# Nanobody design against a NIPSNAP domain-containing protein

The site on this NIPSNAP domain-containing protein from Thalassotalea poses a mixed chemical problem. Its helices present aromatic side chains among charged and polar ones, while a loop rich in glycine and serine offers mostly backbone and hydroxyl groups. A binder has to cover nonpolar surface without leaving buried polar groups unpaired. All structures and binding effects described here are computed, not measured.

The target sequence, which may be one domain of the protein: MKIQKTIASVILVMLFSLIGHSQAAQQISTIDFIKINNPYSKETLYFYENNWQVLREKAMNKGFIDSFMLIKVPATPQAPFHLMLITTYRNNEQFESREKNFSQLMSGSTGPMLLNNVPPEQFRTMIFNKTSSVVVTSEK

The starting nanobody (VHH): EVQLQASGGGLVQAGGSLRLSCAASRSISSDNPRGWYRQAPGKQRELVASISGRGGTPYPDSVKGRFAISRDNAENTVYLQMNSLKPEDTAVYYCNTIDHNGRTFWGQGTQVTVSS

A model of the two together, with the target as the first chain:
């Protein structure tokens, strides 16, 4: 009786490990590419740092996203954007829930924080956006 | 695909009233802020009212006390009530929303013309 229970317990733990390992989730990132319109770099950064970033910090605290990055890049004629806004979801389930989850965080908020009352369509241009799957990462 | 539909513009005499409507498609979250903007010929587009889940609706001095934004309880629709209209209010009126990514979505404009 004891040997059969021990073998069954070991098999169950091994199956759990195999099932969990084979179900490892693929991370998904969304990327928005932003051009800053002259002369509104202060208004653009203020908007993303005080709205986009604040919202992502709340999302991390709730476990709605894995990570985020706000990246400045030098613009060129071939790549005329100045910012990359990256939100990373730990798996497809988290990604598919993103609209519901962010809607929960936005409920009850006042309007966007704006510097000098300059609206987003004046201070920046959205060039394009991409949804991506992480192929390789250095994470453990 | 039309995501925001602004309507209710027209010709009105000074002192009159108009009510603008902005219906959003089901793909646009009702929790996103909504704004009304206007653009007169040769001028920059300016904010005239906004509404979010908490309220706190800023109005510029030029429309304060005369314009009121509201939201339909049942649907994805916001309104702009415009009272005591002046010739200076003549413009194309637009509605928008801003999502959690900071992306802006605009409706088609509706012309408001106020004759003296």
């Amino acid at each position: 009786m004891k040997i059969q229970k021990t073998i069954a317990s070991v098999i169950l733990v091994m199956l759990f490990s195999l099932i969990g390992h084979s179900q490892a989730a693929q991370q998904i990132s969304t990327i928005d590419f932003i051009k800053i319109n002259n002369p509104y770099s202060k208004e653009t950064l203020y908007f993303y740092e005080n709205n986009w970033q604040v919202l992502r910090e709340k999302a991390m605290n709730k476990g709605f996203i894995d990570s985020f990055m706000l990246i400045k890049v030098p613009a060129t004629p071939q790549a005329p954007f100045h910012l990359m806004l990256i939100t990373t979801y730990r798996n497809n389930e988290q990604f598919e829930s993103r609209e519901k989850n962010f809607s929960q965080l936005m409920s009850g908020s006042t309007g966007p924080m704006l510097l000098n009352n300059v609206p987003p369509e004046q201070f920046r241009t959205m060039i394009f956006n991409k949804t991506s799957s992480v192929v390789v990462t250095s994470e453990k | 695909e039309v995501q925001l539909q602004a309507s209710g513009g027209g010709l009105v005499q000074a002192g009159g009233s108009l009510r603008l409507s902005c219906a959003a498609s089901r793909s646009i979250s009702s929790d996103n802020p909504r704004g009304w903007y206007r653009q007169a010929p040769g001028k920059q587009r300016e904010l005239v009212a906004s509404i979010s889940g908490r309220g706190g609706t800023p109005y510029p001095d030029s429309v304060k006390g005369r314009f009121a934004i509201s939201r339909d309880n049942a649907e994805n629709t916001v309104y702009l009530q415009m009272n005591s209209l002046k010739p200076e209010d003549t413009a194309v009126y637009y509605c928008n929303t801003i999502d959690h990514n900071g992306r802006t979505f605009w409706g088609q404009g509706t012309q408001v013309t106020v004759s003296s």

Numbering is sequential along each chain and follows no antibody scheme. At the start, the binder's CDR1 loop hydrogen-bonds to target Ser103, CDR2 lies along target Gly108 to Thr110, and CDR3 reaches target residues including Phe47, Arg56, Glu99 and Arg124. Each variant is made from the working design, the best so far, and compared with it.

Variant 1. G55Y/G102P gives weaker predicted binding. Binder Gly55 only grazes target Thr110, but the backbone of binder Gly102 hydrogen-bonds to target Arg124. Proline restricts the backbone and could disturb that bond. The variant cannot be placed reliably, however, and either swap may be responsible.

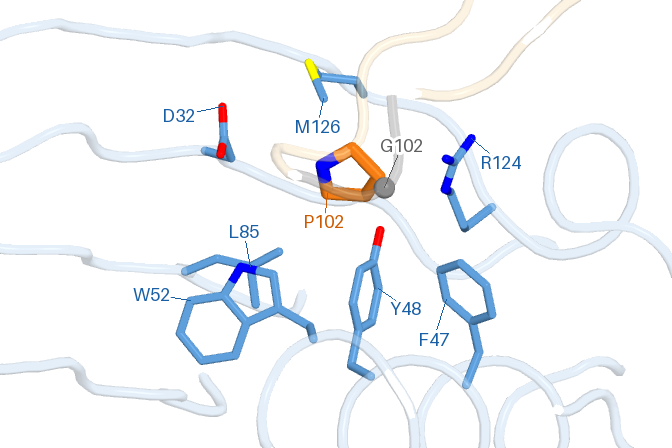
G102P near target Phe47, Trp52 and Arg124, with the old side chain gray, the new one orange and target residues blue. Here and below, any dashes link polar atoms that lie close in one sampled model; a bond that most other predictions lack is treated as absent in the text.

Variant 2. With N32Y/G102I, predicted binding is stronger, and this becomes the working design. Binder Asn32 hardly reaches target Met106, whereas Tyr32 rests against target Ser103 and Met106 and hydrogen-bonds to Glu99. Binder Ile102 keeps the backbone bond to target Arg124 and adds packing against Phe47, Asn51 and Trp52. Both swaps plausibly fill unused space, and their contributions cannot be separated. In CDR2, binder Ser50 gains a hydrogen bond to the target loop's backbone while Ser52 loses one.

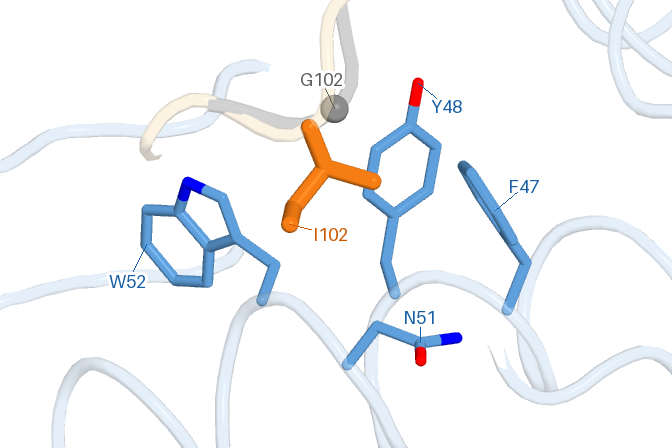
G102I beside target Phe47, Tyr48, Asn51 and Trp52.

Variant 3. R54Y makes predicted binding much weaker. In the working design, binder Arg54 in CDR2 lies against target Ser107 and Gly108 and hydrogen-bonds to Ser107 through both backbone and side chain. The tyrosine variant has no dependable pose. A rigid ring may be unable to follow this polar loop as a flexible arginine does.

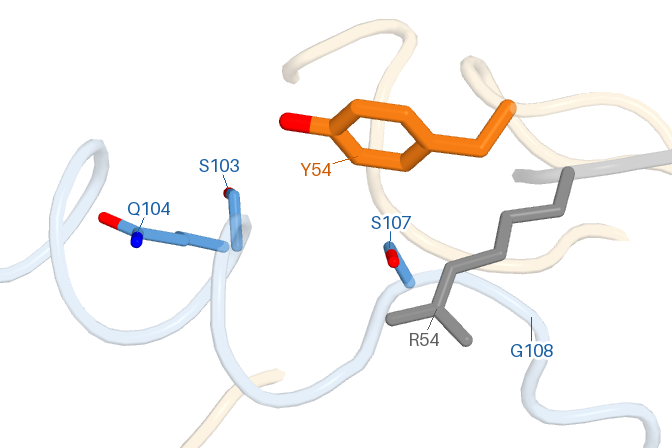
R54Y with target Ser103, Gln104, Ser107 and Gly108.

Variant 4. For S29D/N101M, predicted binding is weaker. Binder Ser29 hydrogen-bonds to target Ser103, while Asp29 merely brushes target Met106. Binder Met101 trades the asparagine's side-chain bond to target Arg56 for a backbone one and lies against target Arg98, Glu99 and Phe102. The binder adopts a different pose, so this packing is not simply an addition to the old interface.

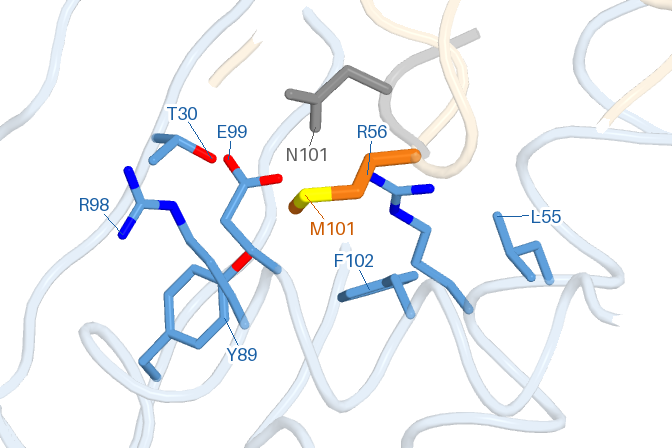
N101M among target Arg56, Arg98, Glu99 and Phe102.

Variant 5. S52L/H100F weakens predicted binding. Binder Leu52 meets target Thr110 and Gly111, where serine meets Gly108 and Thr110. Binder Phe100 keeps the backbone bond to target Arg56 and packs against Arg98, Glu99 and Phe102, but cannot reproduce histidine's hydrogen bond to Glu99. The pose shifts, and binder Tyr32 loses its bond to that same glutamate. Depriving the carboxylate of these partners is a plausible cost.

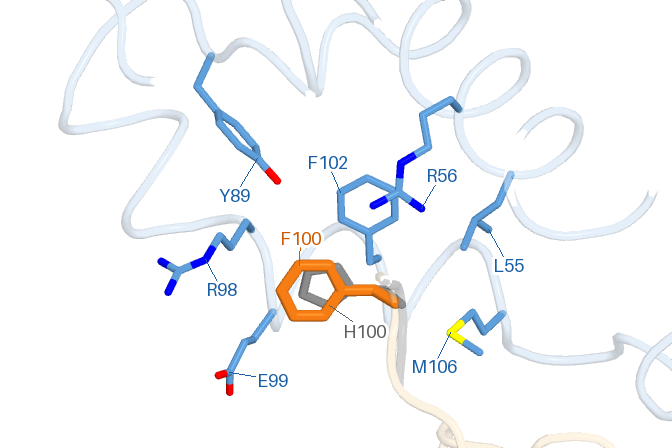
H100F near target Arg56, Arg98, Glu99 and Phe102.

Variant 6. After D31P/I51V, predicted binding is much weaker. Binder Asp31 rests on target Ser103 and Ser107, and binder Ile51 scarcely touches target Ser109. No trustworthy pose emerges for the variant. Proline could distort CDR1, or the shorter valine could loosen the support for CDR2.

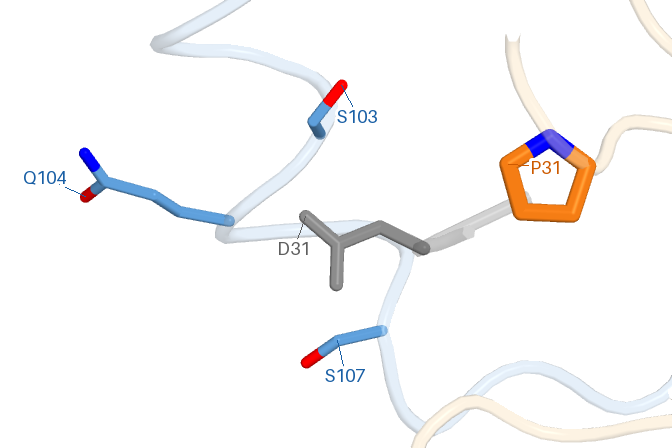
D31P, with the variant laid onto the earlier design's pose, beside target Ser103, Gln104 and Ser107.

Variant 7. S52D/G53L leaves predicted binding far weaker. Binder Ser52 sits against target Gly108 and Thr110, and binder Gly53 pairs its backbone with that of target Ser107. Such a close approach may leave little room for charge or bulk, although the variant's placement is too uncertain to confirm this.

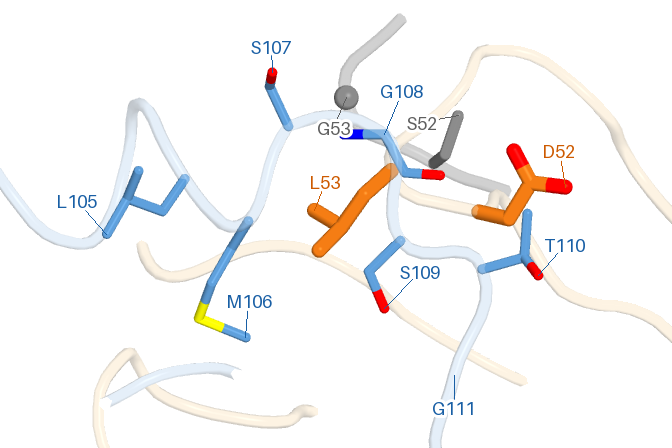
S52D/G53L, laid onto the earlier design's pose, along target Leu105 to Gly111.

Variant 8. With I51A/R54V, predicted binding is much weaker. Neither new residue keeps a steady contact with the target, so the hydrogen bonds from binder Arg54 to target Ser107 disappear. Binder Pro33 also leaves target Thr110 and gains Met106. CDR2 appears to lose part of its hold on the loop, and both swaps may contribute.

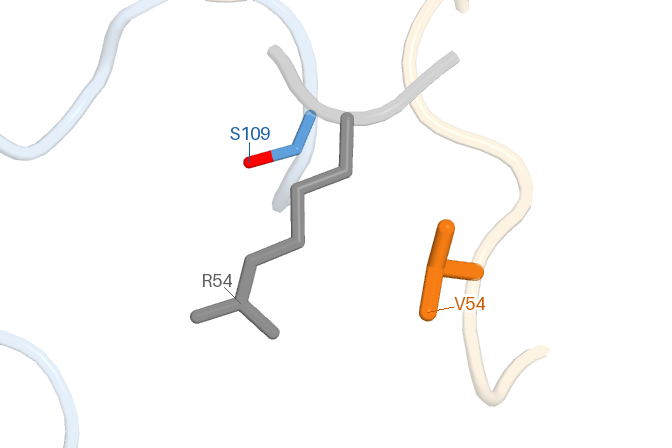
R54V near target Ser109, with the old binder laid onto the new pose.

Variant 9. D31T/P33Q yields much weaker predicted binding. In the working design, binder Asp31 touches target Ser103 and Ser107, and the ring of binder Pro33 lies along target Ser109, Thr110 and Gly111. Glutamine may sacrifice that compact fit and the stiffness of CDR1, but without a reliable pose the cause stays open.

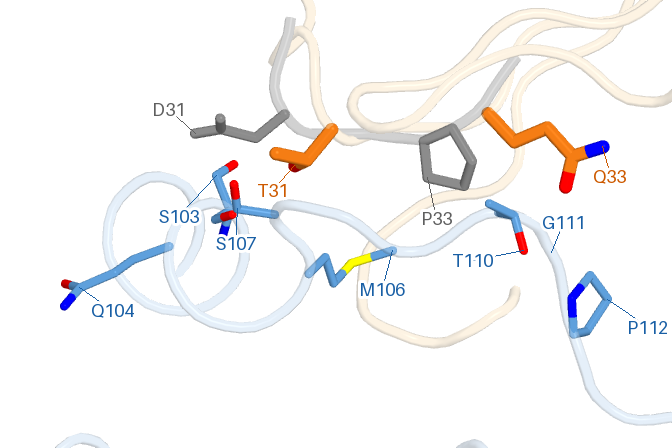
D31T/P33Q with target Ser103, Ser107, Thr110 and Gly111.

Variant 10. For Y32V/R54S, predicted binding is weaker. Binder Val32 still touches target Ser103 but lacks the tyrosine's contact with Met106 and its bond to Glu99. Binder Ser54 retains only the backbone bond to target Ser107, giving up arginine's side-chain bond and packing. Both replacements seem too short to reach the former partners.

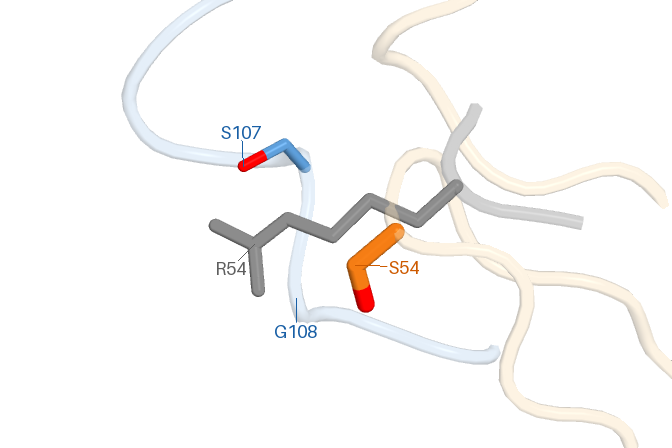
R54S beside target Ser107 and Gly108.

Variant 11. D31L/R103Q makes predicted binding stronger, and both swaps are carried forward. Binder Leu31 covers target Ser103 and Ser107 as aspartate does, and binder Gln103 keeps arginine's packing against target Met126. The starting design's salt bridge from binder Arg103 to target Asp32 is already absent before this swap. Binder Ser52 gains contact with target Ser109, but the contacts explain little. Uncharged side chains may cost less to remove from water at one or both positions.

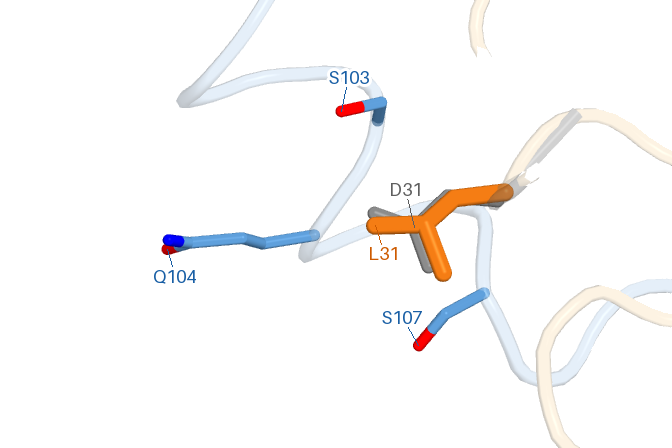
D31L next to target Ser103, Gln104 and Ser107.

Variant 12. I102M gives stronger predicted binding and enters the working design. Binder Met102 preserves isoleucine's contacts with target Phe47, Asn51 and Trp52 and the backbone bond to Arg124, and also reaches Tyr48. Binder Ile98 picks up target Phe47 as well. The longer, unbranched methionine probably fits further into this aromatic pocket, where its polarizable sulfur suits the rings.

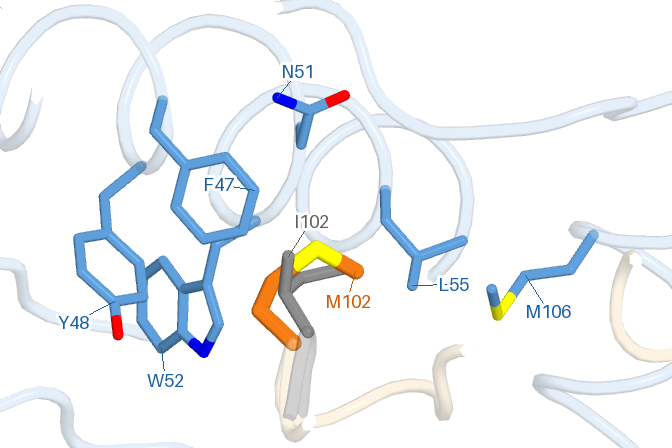
I102M among target Phe47, Tyr48, Asn51 and Trp52.

Variant 13. With I51S, predicted binding is much weaker. Neither isoleucine nor serine at this binder position does more than skim the target loop. Yet the pose shifts: binder Leu31 leaves target Ser103 and Ser107, and binder Tyr32 loses its bond to target Glu99. Ile51 probably supports the binder's own loops, which would also fit the results of the variants carrying valine or alanine here.

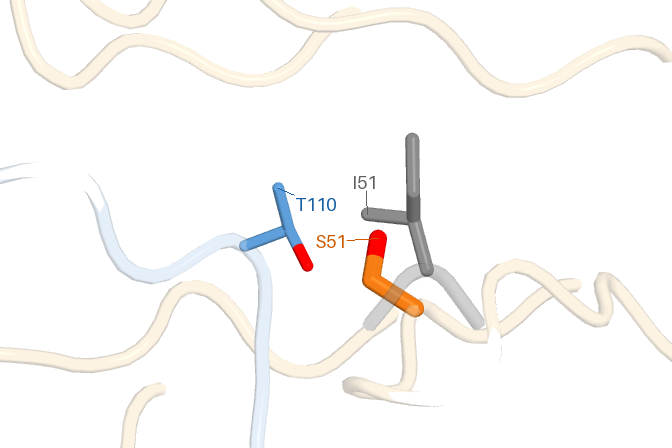
I51S near target Thr110, with the old binder laid onto the new pose.

Variant 14. N101S/T104S leaves predicted binding about the same, and the swaps are not kept. Binder Ser101 loses the asparagine's hydrogen bond to target Arg56. Binder Ser104 keeps the bond to target Glu121 but drops threonine's contact with Pro120. The lost contacts appear to matter little, unless the two swaps offset each other.

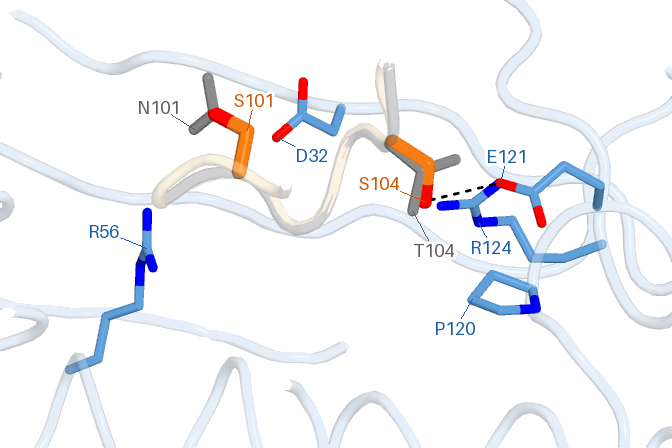
N101S/T104S with target Asp32, Arg56, Pro120 and Glu121.

Variant 15. S52G/H100N greatly weakens predicted binding. Binder Gly52 has only glancing contact with the target loop that serine packs against. Binder Asn100 keeps the backbone bond to target Arg56 and contact with Phe102, but loses histidine's packing against Arg98 and its bond to Glu99. As the pose moves, binder Tyr32 also loses its bond to target Glu99. A polar side chain alone evidently does not guarantee that network.

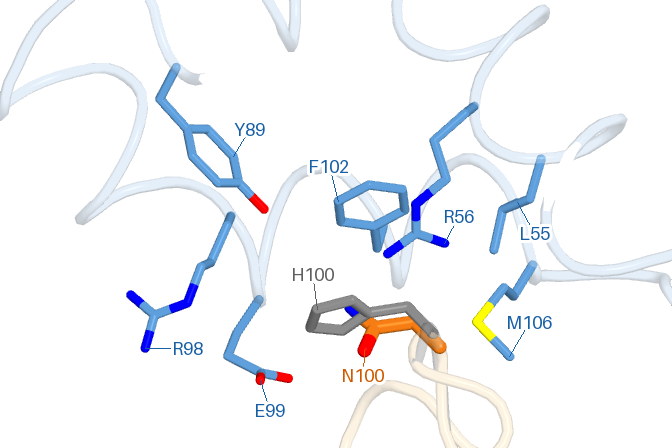
H100N beside target Arg56, Arg98, Glu99 and Phe102.

Variant 16. After I98L/M102G, predicted binding is far weaker. Binder Leu98 keeps isoleucine's contacts with target Phe47 and Pro112 and adds Pro120. Binder Gly102 retains the backbone bond to target Arg124 but vacates the aromatic pocket, and CDR1 contacts change as the pose shifts. The empty pocket is the likelier cause, given variant 12, though the two swaps are not separated.

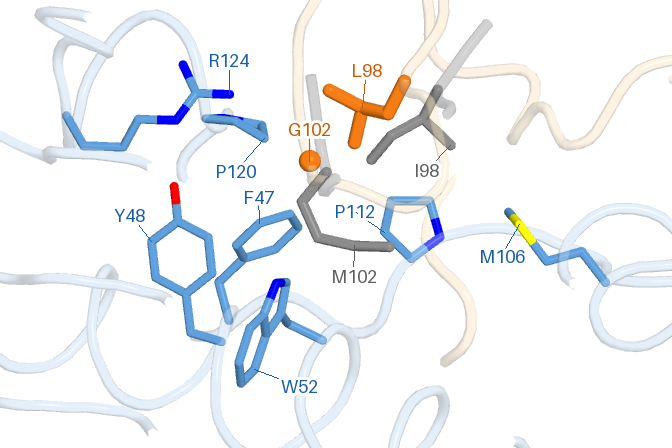
I98L/M102G with target Phe47, Tyr48, Trp52, Pro112 and Pro120.

Variant 17. S52M/N101Y results in much weaker predicted binding. Binder Met52 meets target Leu114 and Asn117 instead of Gly108 to Thr110. Binder Tyr101 gives up the bond to target Arg56, bonding to Arg98 and touching Thr30. The added bulk may push the binder out of register, since the pose shifts, binder Leu31 leaves its partners and binder Tyr32 loses its bond to target Glu99.

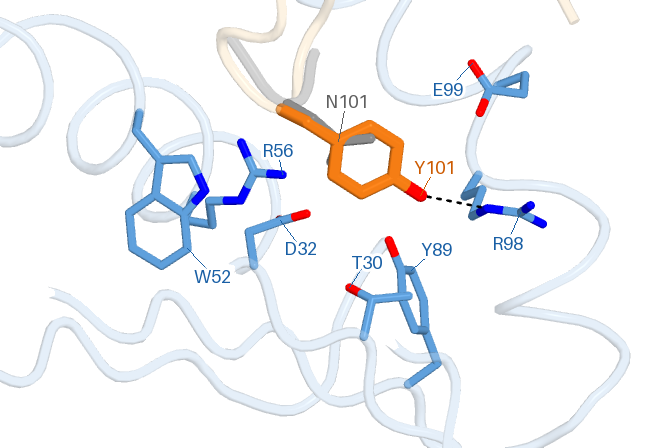
N101Y near target Thr30, Arg56 and Arg98.

The best design overall is variant 12, which carries D31L/N32Y/G102M/R103Q relative to the start. Its predicted binding is much stronger than that of the starting nanobody, and its interface is modelled with confidence.

Its sequence: EVQLQASGGGLVQAGGSLRLSCAASRSISSLYPRGWYRQAPGKQRELVASISGRGGTPYPDSVKGRFAISRDNAENTVYLQMNSLKPEDTAVYYCNTIDHNMQTFWGQGTQVTVSS

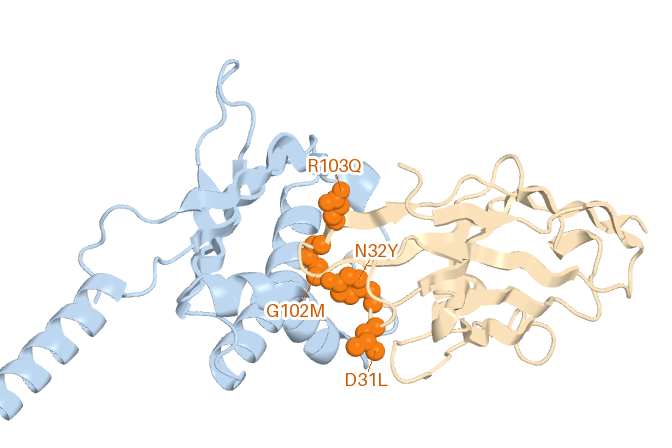
The whole final complex, with the target pale blue, the binder pale orange and the side chains that differ from the start as orange spheres.

Against this target, the predictions favor a long, flexible, nonpolar side chain at binder position 102 to fill the pocket of target Phe47, Tyr48, Asn51 and Trp52, with methionine ahead of isoleucine. They also favor rings that both pack and hydrogen-bond to target Glu99, as binder Tyr32 and His100 do, and the uncharged pair of binder Leu31 and Gln103. The evidence for those four positions comes only from paired swaps.

Along the target loop, the predictions favor compact binder residues, Pro33, Ser52 and Gly53, with the long, polar Arg54 bonding to target Ser107. Binder Ile51 is best kept even though it hardly meets the target, while binder positions 101 and 104 tolerate serine together. The predictions argue against tyrosine at binder position 54 and serine at 51. Less directly, they argue against proline at 31 or 102, bulk at 52, 53 or 101, and extra packing that comes at the expense of the hydrogen bonds to target Glu99.